Researcher: The target is a Roadblock/LAMTOR2 domain-containing protein from an unclassified Candidatus Bathyarchaeota.
Target sequence: MEECGVVKAGELREVLNSIRDEVPGIRALAVISYDGFVIESFMPSSVDEDLMAAMGSSVLSIAERMGLDLRLGNFELGIVAGSDGYLLLTRAGREAILMVLVNKEVKLGVALYSVKRAAVKVAKALEGVSVEELIASRWAEMA
Starting nanobody, numbered sequentially along the chain: DVQLQASGGGSVQAGGSLRLSCVASQNIDRFFQMGWYRQVPGSQRERVALINSKGTVYAGSVEGRFTISRDNAKNSIYLQMNNLKPEDSAVYYCRAIFFSIYWGQGTQVTVSS

Backbone model:
Amino acid sequence: MEECGVVKAGELREVLNSIRDEVPGIRALAVISYDGFVIESFMPSSVDEDLMAAMGSSVLSIAERMGLDLRLGNFELGIVAGSDGYLLLTRAGREAILMVLVNKEVKLGVALYSVKRAAVKVAKALEGVSVEELIASRWAEMA
Amino acid sequence: DVQLQASGGGSVQAGGSLRLSCVASQNIDRFFQMGWYRQVPGSQRERVALINSKGTVYAGSVEGRFTISRDNAKNSIYLQMNNLKPEDSAVYYCRAIFFSIYWGQGTQVTVSS
Repeated sequence: MEECGVVKAGELREVLNSIRDEVPGIRALAVISYDGFVIESFMPSSVDEDLMAAMGSSVLSIAERMGLDLRLGNFELGIVAGSDGYLLLTRAGREAILMVLVNKEVKLGVALYSVKRAAVKVAKALEGVSVEELIASRWAEMA
Repeated sequence: DVQLQASGGGSVQAGGSLRLSCVASQNIDRFFQMGWYRQVPGSQRERVALINSKGTVYAGSVEGRFTISRDNAKNSIYLQMNNLKPEDSAVYYCRAIFFSIYWGQGTQVTVSS
């Protein structure tokens, strides 16, 4: 019991691995802080994760502003749809955003359902965990 | 195109302080993120501190000793480095993110015991 109660970067990584296996047509996955800093990611090595997180957070900020001006309530979900894929951004608890990139051939409804379920798993993994400490620990591991 | 000019490096004894500055050629409130990185010979650049309009994040090895800040009026970010240790010796780089990544030239920090 006690040895399984410590929440670390490894636990979040395991959750993301399971999500990567469960989301149909997944191409990439990242968890970023609400402020736009990477907590954990699985992205192709050709992609700078900090750049993608910073750009995704900026898209989110614009979407939030539009939602406020149009009286849509609190942000829940954003979609960037391209000719070759979808980028889905959703809240994962109070402190994080889940970013998921999927292939275009995936039905959008399936992708939305899968990503919402994934966000719940991420939120649970982050309960009682300092996001700042996770980020700092990840930087030390990568150094 | 974005140009970044880092300065403020130098030599200091352990326990001392230095303040790094990075001046951008454009208004920094347009960047999605800025930050400081450092590199010792033979190693990869490592993140030291990141800042955006919403907050800051620090490497664990510098937290409580270093402070990153912004001054939009001067198009600058700073790194205040207190209680310096020999392991902080490195070339320090500033970086900015907009739709691309932009790097400044490095500034050398040398901390002697």
Everything said here about structure and binding is a structural model's likely but unverified prediction.

Researcher: The first round combines p.Gly55Pro and p.Thr56Val in CDR2 with p.Ile97Val in CDR3. In the parent, Gly55 only grazes the target's Asp35 and Phe37, Thr56 grazes Phe37, and Ile97 sits against Asp50, Leu51 and Ala54. How is the thermodynamic favourability of binding affected by the three together?

Modeller: It goes down, by a large predicted margin, so the parent stays. The model offers no placement of the variant it can trust, which leaves the new contacts unknown. One possible reason is that proline stiffens a loop where glycine is flexible, but the trio can't be untangled.

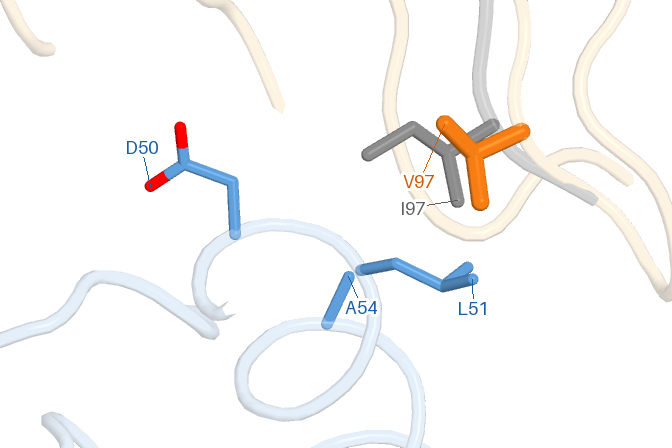
Binder mutation p.Ile97Val near target residues Asp50, Leu51 and Ala54, with the old side chain gray, the new one orange and the target's residues blue. Only one of the repeated predictions is pictured each time, with dashes for its possible hydrogen bonds; the text goes by what most predictions agree on, which may be fewer bonds.

Researcher: The next round, on the same parent, has p.Leu50Val in CDR2 plus p.Ile97Tyr and p.Ser100Lys in CDR3. Leu50 lies against the target's Phe37 and Trp139, Ile97 covers Asp50, Leu51 and Ala54, and Ser100 has no steady partner. May I ask whether this variant binds the target less or more avidly than the parent?

Modeller: Far less avidly, the model predicts, and the parent is kept. Again there is no dependable view of how the variant would sit. Tyrosine is much bulkier than isoleucine and may not fit against Leu51 and Ala54, though either of the other mutations could share the blame.

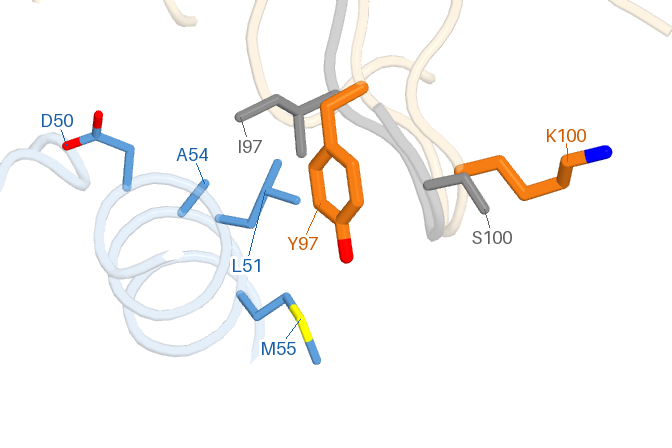
Binder mutations p.Ile97Tyr and p.Ser100Lys near target residues Asp50, Leu51, Ala54 and Met55.

Researcher: Now p.Lys54Gln in CDR2, with p.Ile97Val and p.Phe98Ser in CDR3. The Lys54 side chain hydrogen-bonds to the backbone of the target's Tyr34 and to Ser61, and lies along Asp35. Ile97 has the contacts already described, and Phe98 skims Leu51 and Met55. Would this variant bind better or worse than the parent?

Modeller: Much worse, by the prediction; the parent is unchanged. The modelled pose is too uncertain to show what replaces those contacts. Glutamine is shorter than lysine and carries no charge, so it may be a poor stand-in beside Asp35, but that is only an inference from a triple change.

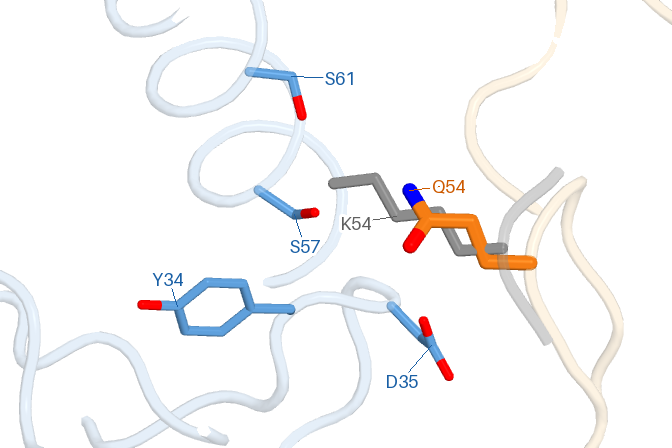
Binder mutation p.Lys54Gln near target residues Tyr34, Asp35, Ser57 and Ser61.

Researcher: This round brings p.Phe32Thr in CDR1 together with p.Lys54Phe and p.Tyr58Phe in CDR2. Phe32 rests on the target's Ala54, Met55 and Ser58, Lys54 makes the hydrogen bonds just mentioned, and Tyr58 touches Ala136 and Trp139 only lightly. What would you expect if these were applied to the binder and tested against the target?

Modeller: Expect much weaker binding, and no change of parent. The model can't settle on a pose here either. Phenylalanine at 54 can't make lysine's side-chain hydrogen bonds, which probably hurts, while the loss of a large hydrophobic side chain at 32 may add to it.

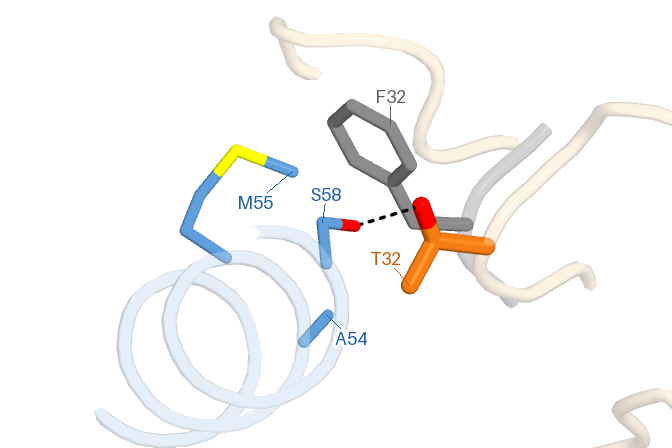
Binder mutation p.Phe32Thr near target residues Ala54, Met55 and Ser58.

Researcher: Next come p.Gly55Ala in CDR2 and p.Phe98Leu with p.Ile101Leu in CDR3. Gly55 and Phe98 make only the slight contacts we've covered, and Ile101 sits against the target's Asp48 and Leu51. How is the favourability of binding affected?

Modeller: It is essentially unaffected in the prediction, so the parent remains as it is. Ala55 now rests on Asp35, Leu98 still skims Leu51 and Met55, and Leu101 keeps both of its neighbours. Elsewhere, Phe32 loses Ala54. These are mild swaps among nonpolar side chains, which fits a flat result.

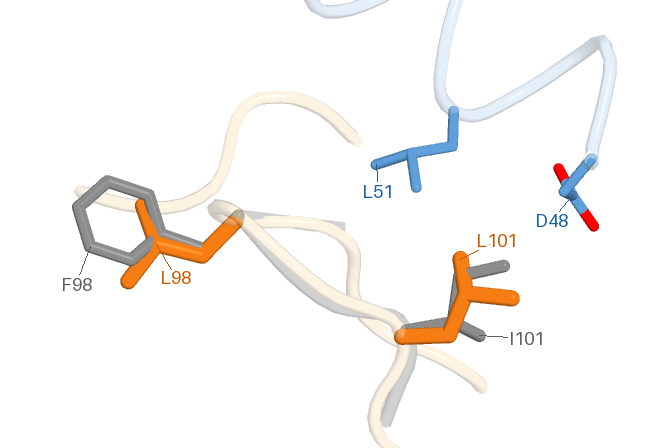
Binder mutations p.Ile101Leu and p.Phe98Leu near target residues Asp48 and Leu51.

Researcher: On that same parent, p.Thr56Ser in CDR2 joins p.Ile97Ser in CDR3. Thr56 grazes the target's Phe37, and Ile97 covers Asp50, Leu51 and Ala54. Does this variant bind less or more avidly than the parent?

Modeller: More avidly, the model predicts, and it becomes the new parent. Ser56 still grazes Phe37. Ser97 keeps only Leu51, and Gln33 loses its contact with Phe37. The binder therefore touches less of the target than before, and the contacts don't explain the gain.

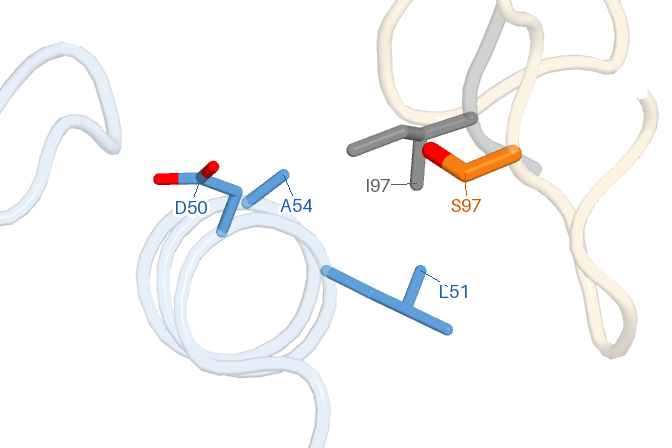
Binder mutation p.Ile97Ser near target residues Asp50, Leu51 and Ala54.

Researcher: From the new parent, the round has p.Gln33Leu in CDR1 with p.Val57Arg and p.Ala59Asn in CDR2. Gln33 brushes the target's Gly36, Phe37, Asp50 and Ala54. Val57 lies against Phe37, Ile135 and Trp139, and Ala59 against Trp139. Would the variant bind better or worse?

Modeller: Better, according to the prediction, and it is carried forward. Arg57 keeps all three of valine's neighbours and adds a salt bridge with Asp35. Leu33 settles on Asp50, and Asn59 reaches Ala140 as well as Trp139. The added charge pairing is a likely contributor, but the three mutations aren't separated.

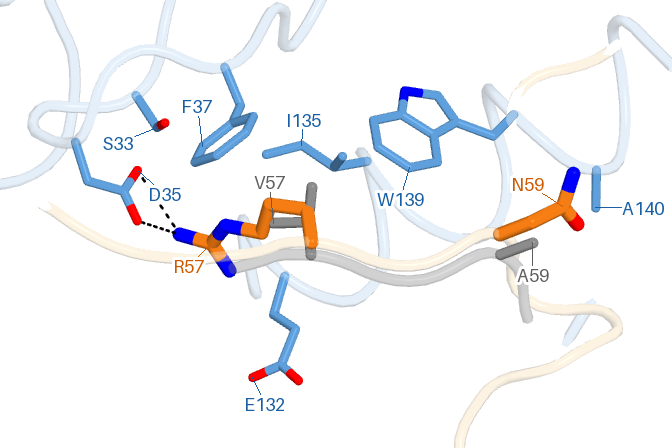
Binder mutations p.Val57Arg and p.Ala59Asn near target residues Asp35, Phe37, Glu132, Ile135, Trp139 and Ala140.

Researcher: Then p.Leu33Phe in CDR1 with p.Asn52Leu and p.Asn59Gln in CDR2. Leu33 sits on the target's Asp50, and Asn59 on Trp139 and Ala140. The Asn52 side chain hydrogen-bonds to the backbone of Asp35 and lies against Phe37. What would you expect from this variant?

Modeller: Expect far weaker binding, so the parent holds. Phe33 spreads over Asp50, Leu51 and Ala54, and Leu52 over Gly36, Phe37 and Ala54, while Gln59 moves to Ala143. Yet leucine can't replace asparagine's hydrogen bond, and the framework's Arg47 loses its salt bridge with Glu49. Those polar losses may outweigh the added greasy contact.

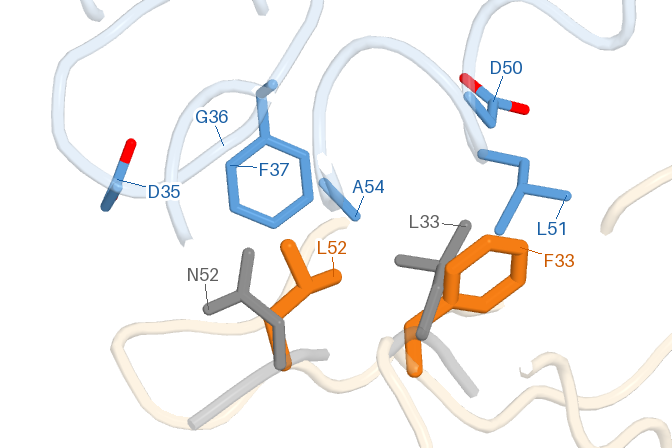
Binder mutations p.Asn52Leu and p.Leu33Phe near target residues Asp35, Gly36, Phe37, Asp50, Leu51 and Ala54.

Researcher: This round stays in CDR2, with p.Lys54Arg, p.Gly55Ser and p.Tyr58Val. In the current parent, Lys54 lies along the target's Asp35 and hydrogen-bonds to Ser57, both backbone and side chain, and to Ser61. Gly55 and Tyr58 still make only faint contacts. How does the favourability of binding change?

Modeller: It goes up in the prediction, and the variant becomes the parent. Arg54 holds on to Ser57 and gains a salt bridge with Glu64. Ser55 hydrogen-bonds to Asp35, and Val58 just grazes Trp139. Arg57 also swaps its salt bridge from Asp35 to Glu132. The new polar and charged pairings plausibly help, as a group.

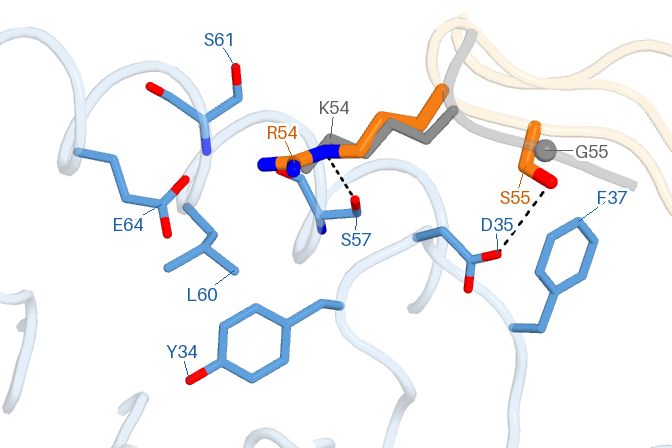
Binder mutations p.Lys54Arg and p.Gly55Ser near target residues Tyr34, Asp35, Ser57, Ser61 and Glu64.

Researcher: Now p.Arg54Lys and p.Arg57Ala in CDR2, with p.Ser97Ile in CDR3. Arg54 bridges to the target's Glu64 and hydrogen-bonds to Ser57. Arg57 bridges to Glu132 and lies against Phe37, Ile135 and Trp139, while Ser97 sits on Leu51. Is the variant less or more avid than the parent?

Modeller: Far less avid, by the prediction, and the parent is kept. Lys54 retains hydrogen bonds to Ser57 and Ser61 but not the bridge to Glu64. Ala57 has no charge for Glu132 and drops Ile135. Ile97 regains Asp50 beside Leu51. Losing two salt bridges at once is the likeliest reason.

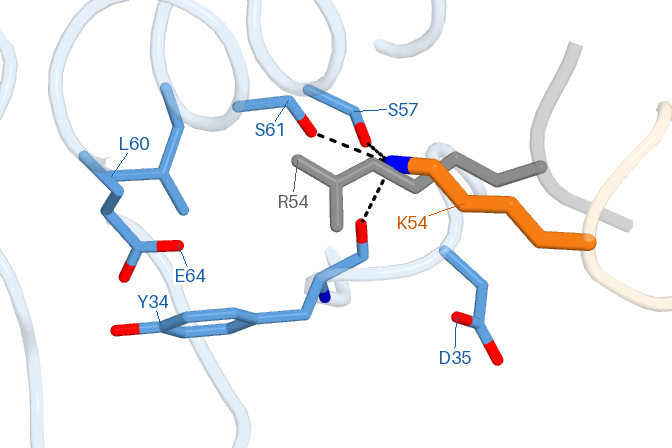
Binder mutation p.Arg54Lys near target residues Tyr34, Asp35, Ser57, Ser61 and Glu64.

Researcher: The following round pairs p.Arg57Ala with p.Val58Tyr, both in CDR2. Arg57 has the contacts just listed, and Val58 barely meets the target's Trp139. Better or worse than the parent?

Modeller: Worse, the model predicts, so the parent stands. Ala57 keeps Phe37 and Trp139 but loses Ile135 and the salt bridge with Glu132. Tyr58 makes only light contact with Ala136 and Trp139, and Ser55 loses its hydrogen bond to Asp35. The missing charge at 57 probably matters, though Tyr58 could contribute.

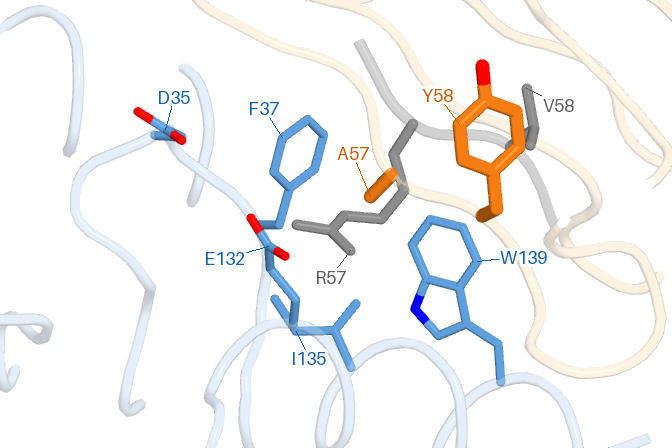
Binder mutations p.Arg57Ala and p.Val58Tyr near target residues Asp35, Phe37, Glu132, Ile135 and Trp139.

Researcher: Here p.Phe32Met in CDR1 meets p.Ser53Lys in CDR2 and p.Arg95Lys in CDR3. Phe32 rests on the target's Leu51, Met55 and Ser58, Ser53 grazes Ser58, and Arg95 forms a salt bridge with Asp48. What do you expect?

Modeller: Expect stronger binding, probably, and a new parent. Met32 narrows its contact to Met55, Lys53 still only grazes Ser58, and Lys95 preserves the bridge to Asp48. Asn52 adds a hydrogen bond to the backbone of Gly36, and Phe98 now sits firmly on Met55. Why the sum improves isn't clear from the contacts.

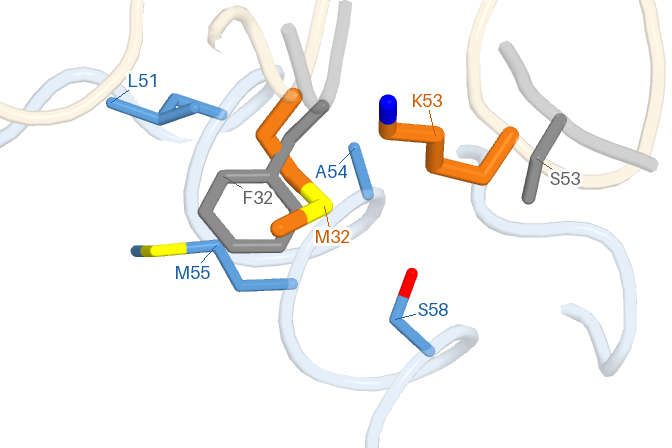
Binder mutations p.Phe32Met and p.Ser53Lys near target residues Leu51, Ala54, Met55 and Ser58.

Researcher: On this parent come p.Arg54Thr and p.Asn59Thr in CDR2 and p.Phe98Met in CDR3. Arg54 bridges to the target's Glu64, hydrogen-bonds to the backbone of Tyr34 and Ser57, and lies against Ser57 and Ser61. Asn59 sits on Trp139 and Phe98 on Met55. How is the favourability of binding affected?

Modeller: It goes down in the prediction, and the parent is retained. Thr54 manages only a faint touch on Asp35, Thr59 stays on Trp139, and Met98 slips to a light contact with Leu51. Threonine is short and uncharged, so losing arginine's whole set of polar contacts is the likeliest cause.

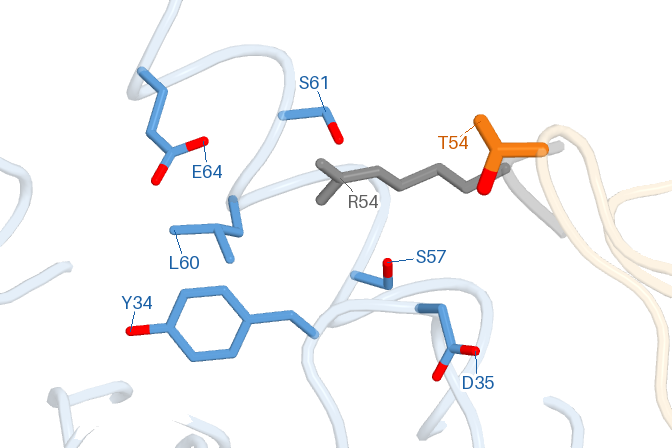
Binder mutation p.Arg54Thr near target residues Tyr34, Asp35, Ser57, Ser61 and Glu64.

Researcher: Next, p.Met32Asn in CDR1 with p.Arg57Trp in CDR2. Met32 lies on the target's Met55. Arg57 covers Phe37, Ile135 and Trp139 and bridges to Glu132. Less or more avid?

Modeller: Much less avid, the model predicts, with no change of parent. Asn32 stays on Met55, and Trp57 touches more of the target than arginine does, adding Ala136. But tryptophan can't pair its charge with Glu132, because it has none. That loss may count for more than the extra surface, with polar Asn32 against Met55 another suspect.

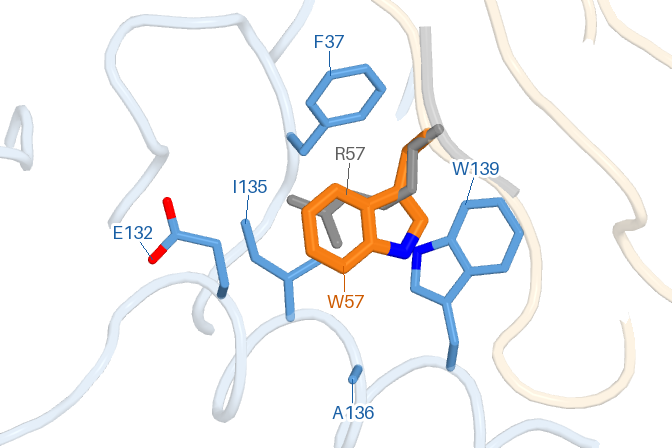
Binder mutation p.Arg57Trp near target residues Phe37, Glu132, Ile135, Ala136 and Trp139.

Researcher: Then p.Leu50Ile and p.Ser55Asn in CDR2 with p.Ser97Arg in CDR3. Leu50 lies against the target's Phe37, Asp50 and Trp139, Ser55 hydrogen-bonds to Asp35, and Ser97 sits on Leu51. Would this one bind better or worse?

Modeller: Far worse, on the prediction, and the parent stays. Oddly, Ile50 keeps all its neighbours, Asn55 keeps its hydrogen bond and adds Phe37, and Arg97 gains a salt bridge with Asp48. Arg47 does lose its bridge to Glu49, but the contacts don't really explain so large a drop.

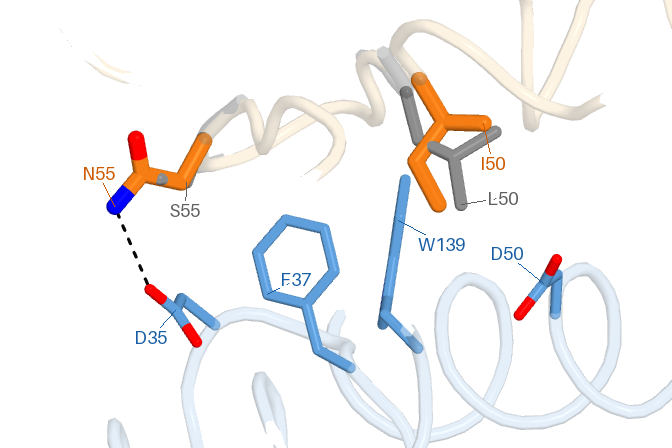
Binder mutations p.Leu50Ile and p.Ser55Asn near target residues Asp35, Phe37, Asp50 and Trp139.

Researcher: This round has p.Leu50Phe in CDR2 with p.Phe98Leu and p.Ile101Leu in CDR3. Leu50 has the same three neighbours, Phe98 sits on the target's Met55, and Ile101 grazes Asp48. What would you expect?

Modeller: Expect far weaker binding, most likely, and the parent is unchanged. Phe50 keeps Asp50 and Trp139 but loses Phe37, Leu98 has only a light hold on Leu51 and Met55, and Leu101 sits more closely on Asp48. The bulkier ring at 50 may fit less well, though the weaker contact at 98 could matter too.

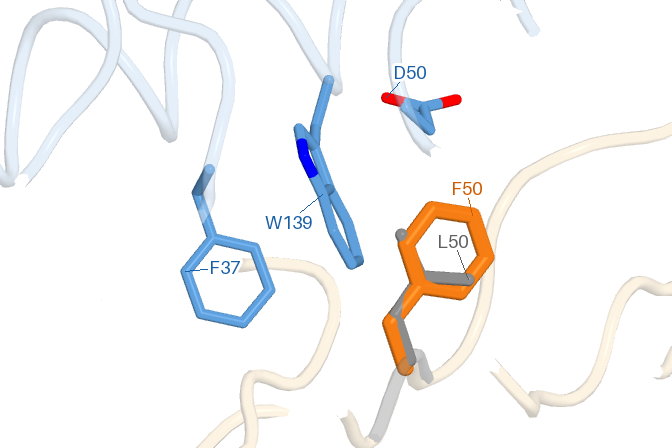
Binder mutation p.Leu50Phe near target residues Phe37, Asp50 and Trp139.

Researcher: Which design is the overall best, then?

Modeller: The parent set by the round with p.Phe32Met, p.Ser53Lys and p.Arg95Lys. It is predicted to bind far better than the starting nanobody.
Final sequence: DVQLQASGGGSVQAGGSLRLSCVASQNIDRFMLMGWYRQVPGSQRERVALINKRSSRVNGSVEGRFTISRDNAKNSIYLQMNNLKPEDSAVYYCKASFFSIYWGQGTQVTVSS

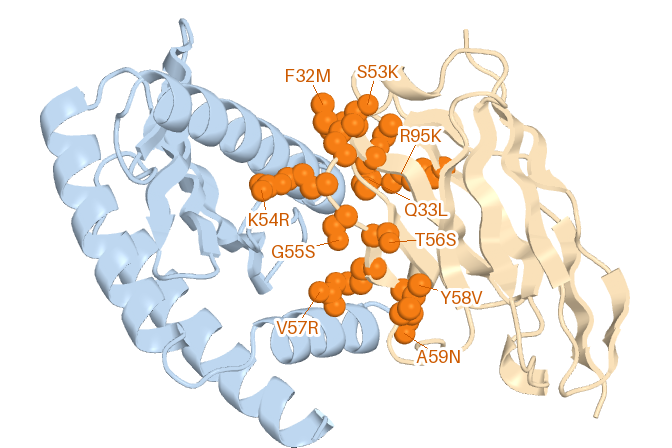
The whole final complex, with the target pale blue, the binder pale orange and the side chains that differ from the start shown as orange spheres.

Researcher: So what does this target want from a binder?

Modeller: The predictions favor positive charge facing its acidic residues. Arginine suits 54, where it reaches Glu64, and 57, where it reaches Glu132; every replacement tried for either arginine scores worse, always alongside other mutations. Lysine at 95 keeps the bridge to Asp48, and the untested Arg47 pairs with Glu49 and Asp50.

Around those charges, CDR2 needs small polar side chains: Asn52 for the backbone of Asp35 and Gly36, and Ser55 for Asp35 itself. Leucine suits 50, against Phe37 and Trp139, since valine, isoleucine and phenylalanine all appear in much weaker variants. Nonpolar side chains suit 32 and 98, facing Met55, and leucine suits 33. Serine at 97 is favored without a clear reason.

What to avoid is proline at 55, uncharged side chains at 54 or 57, and trading a polar partner for sheer bulk. Most of these mutations came in groups, so each lesson is a lead to test one residue at a time.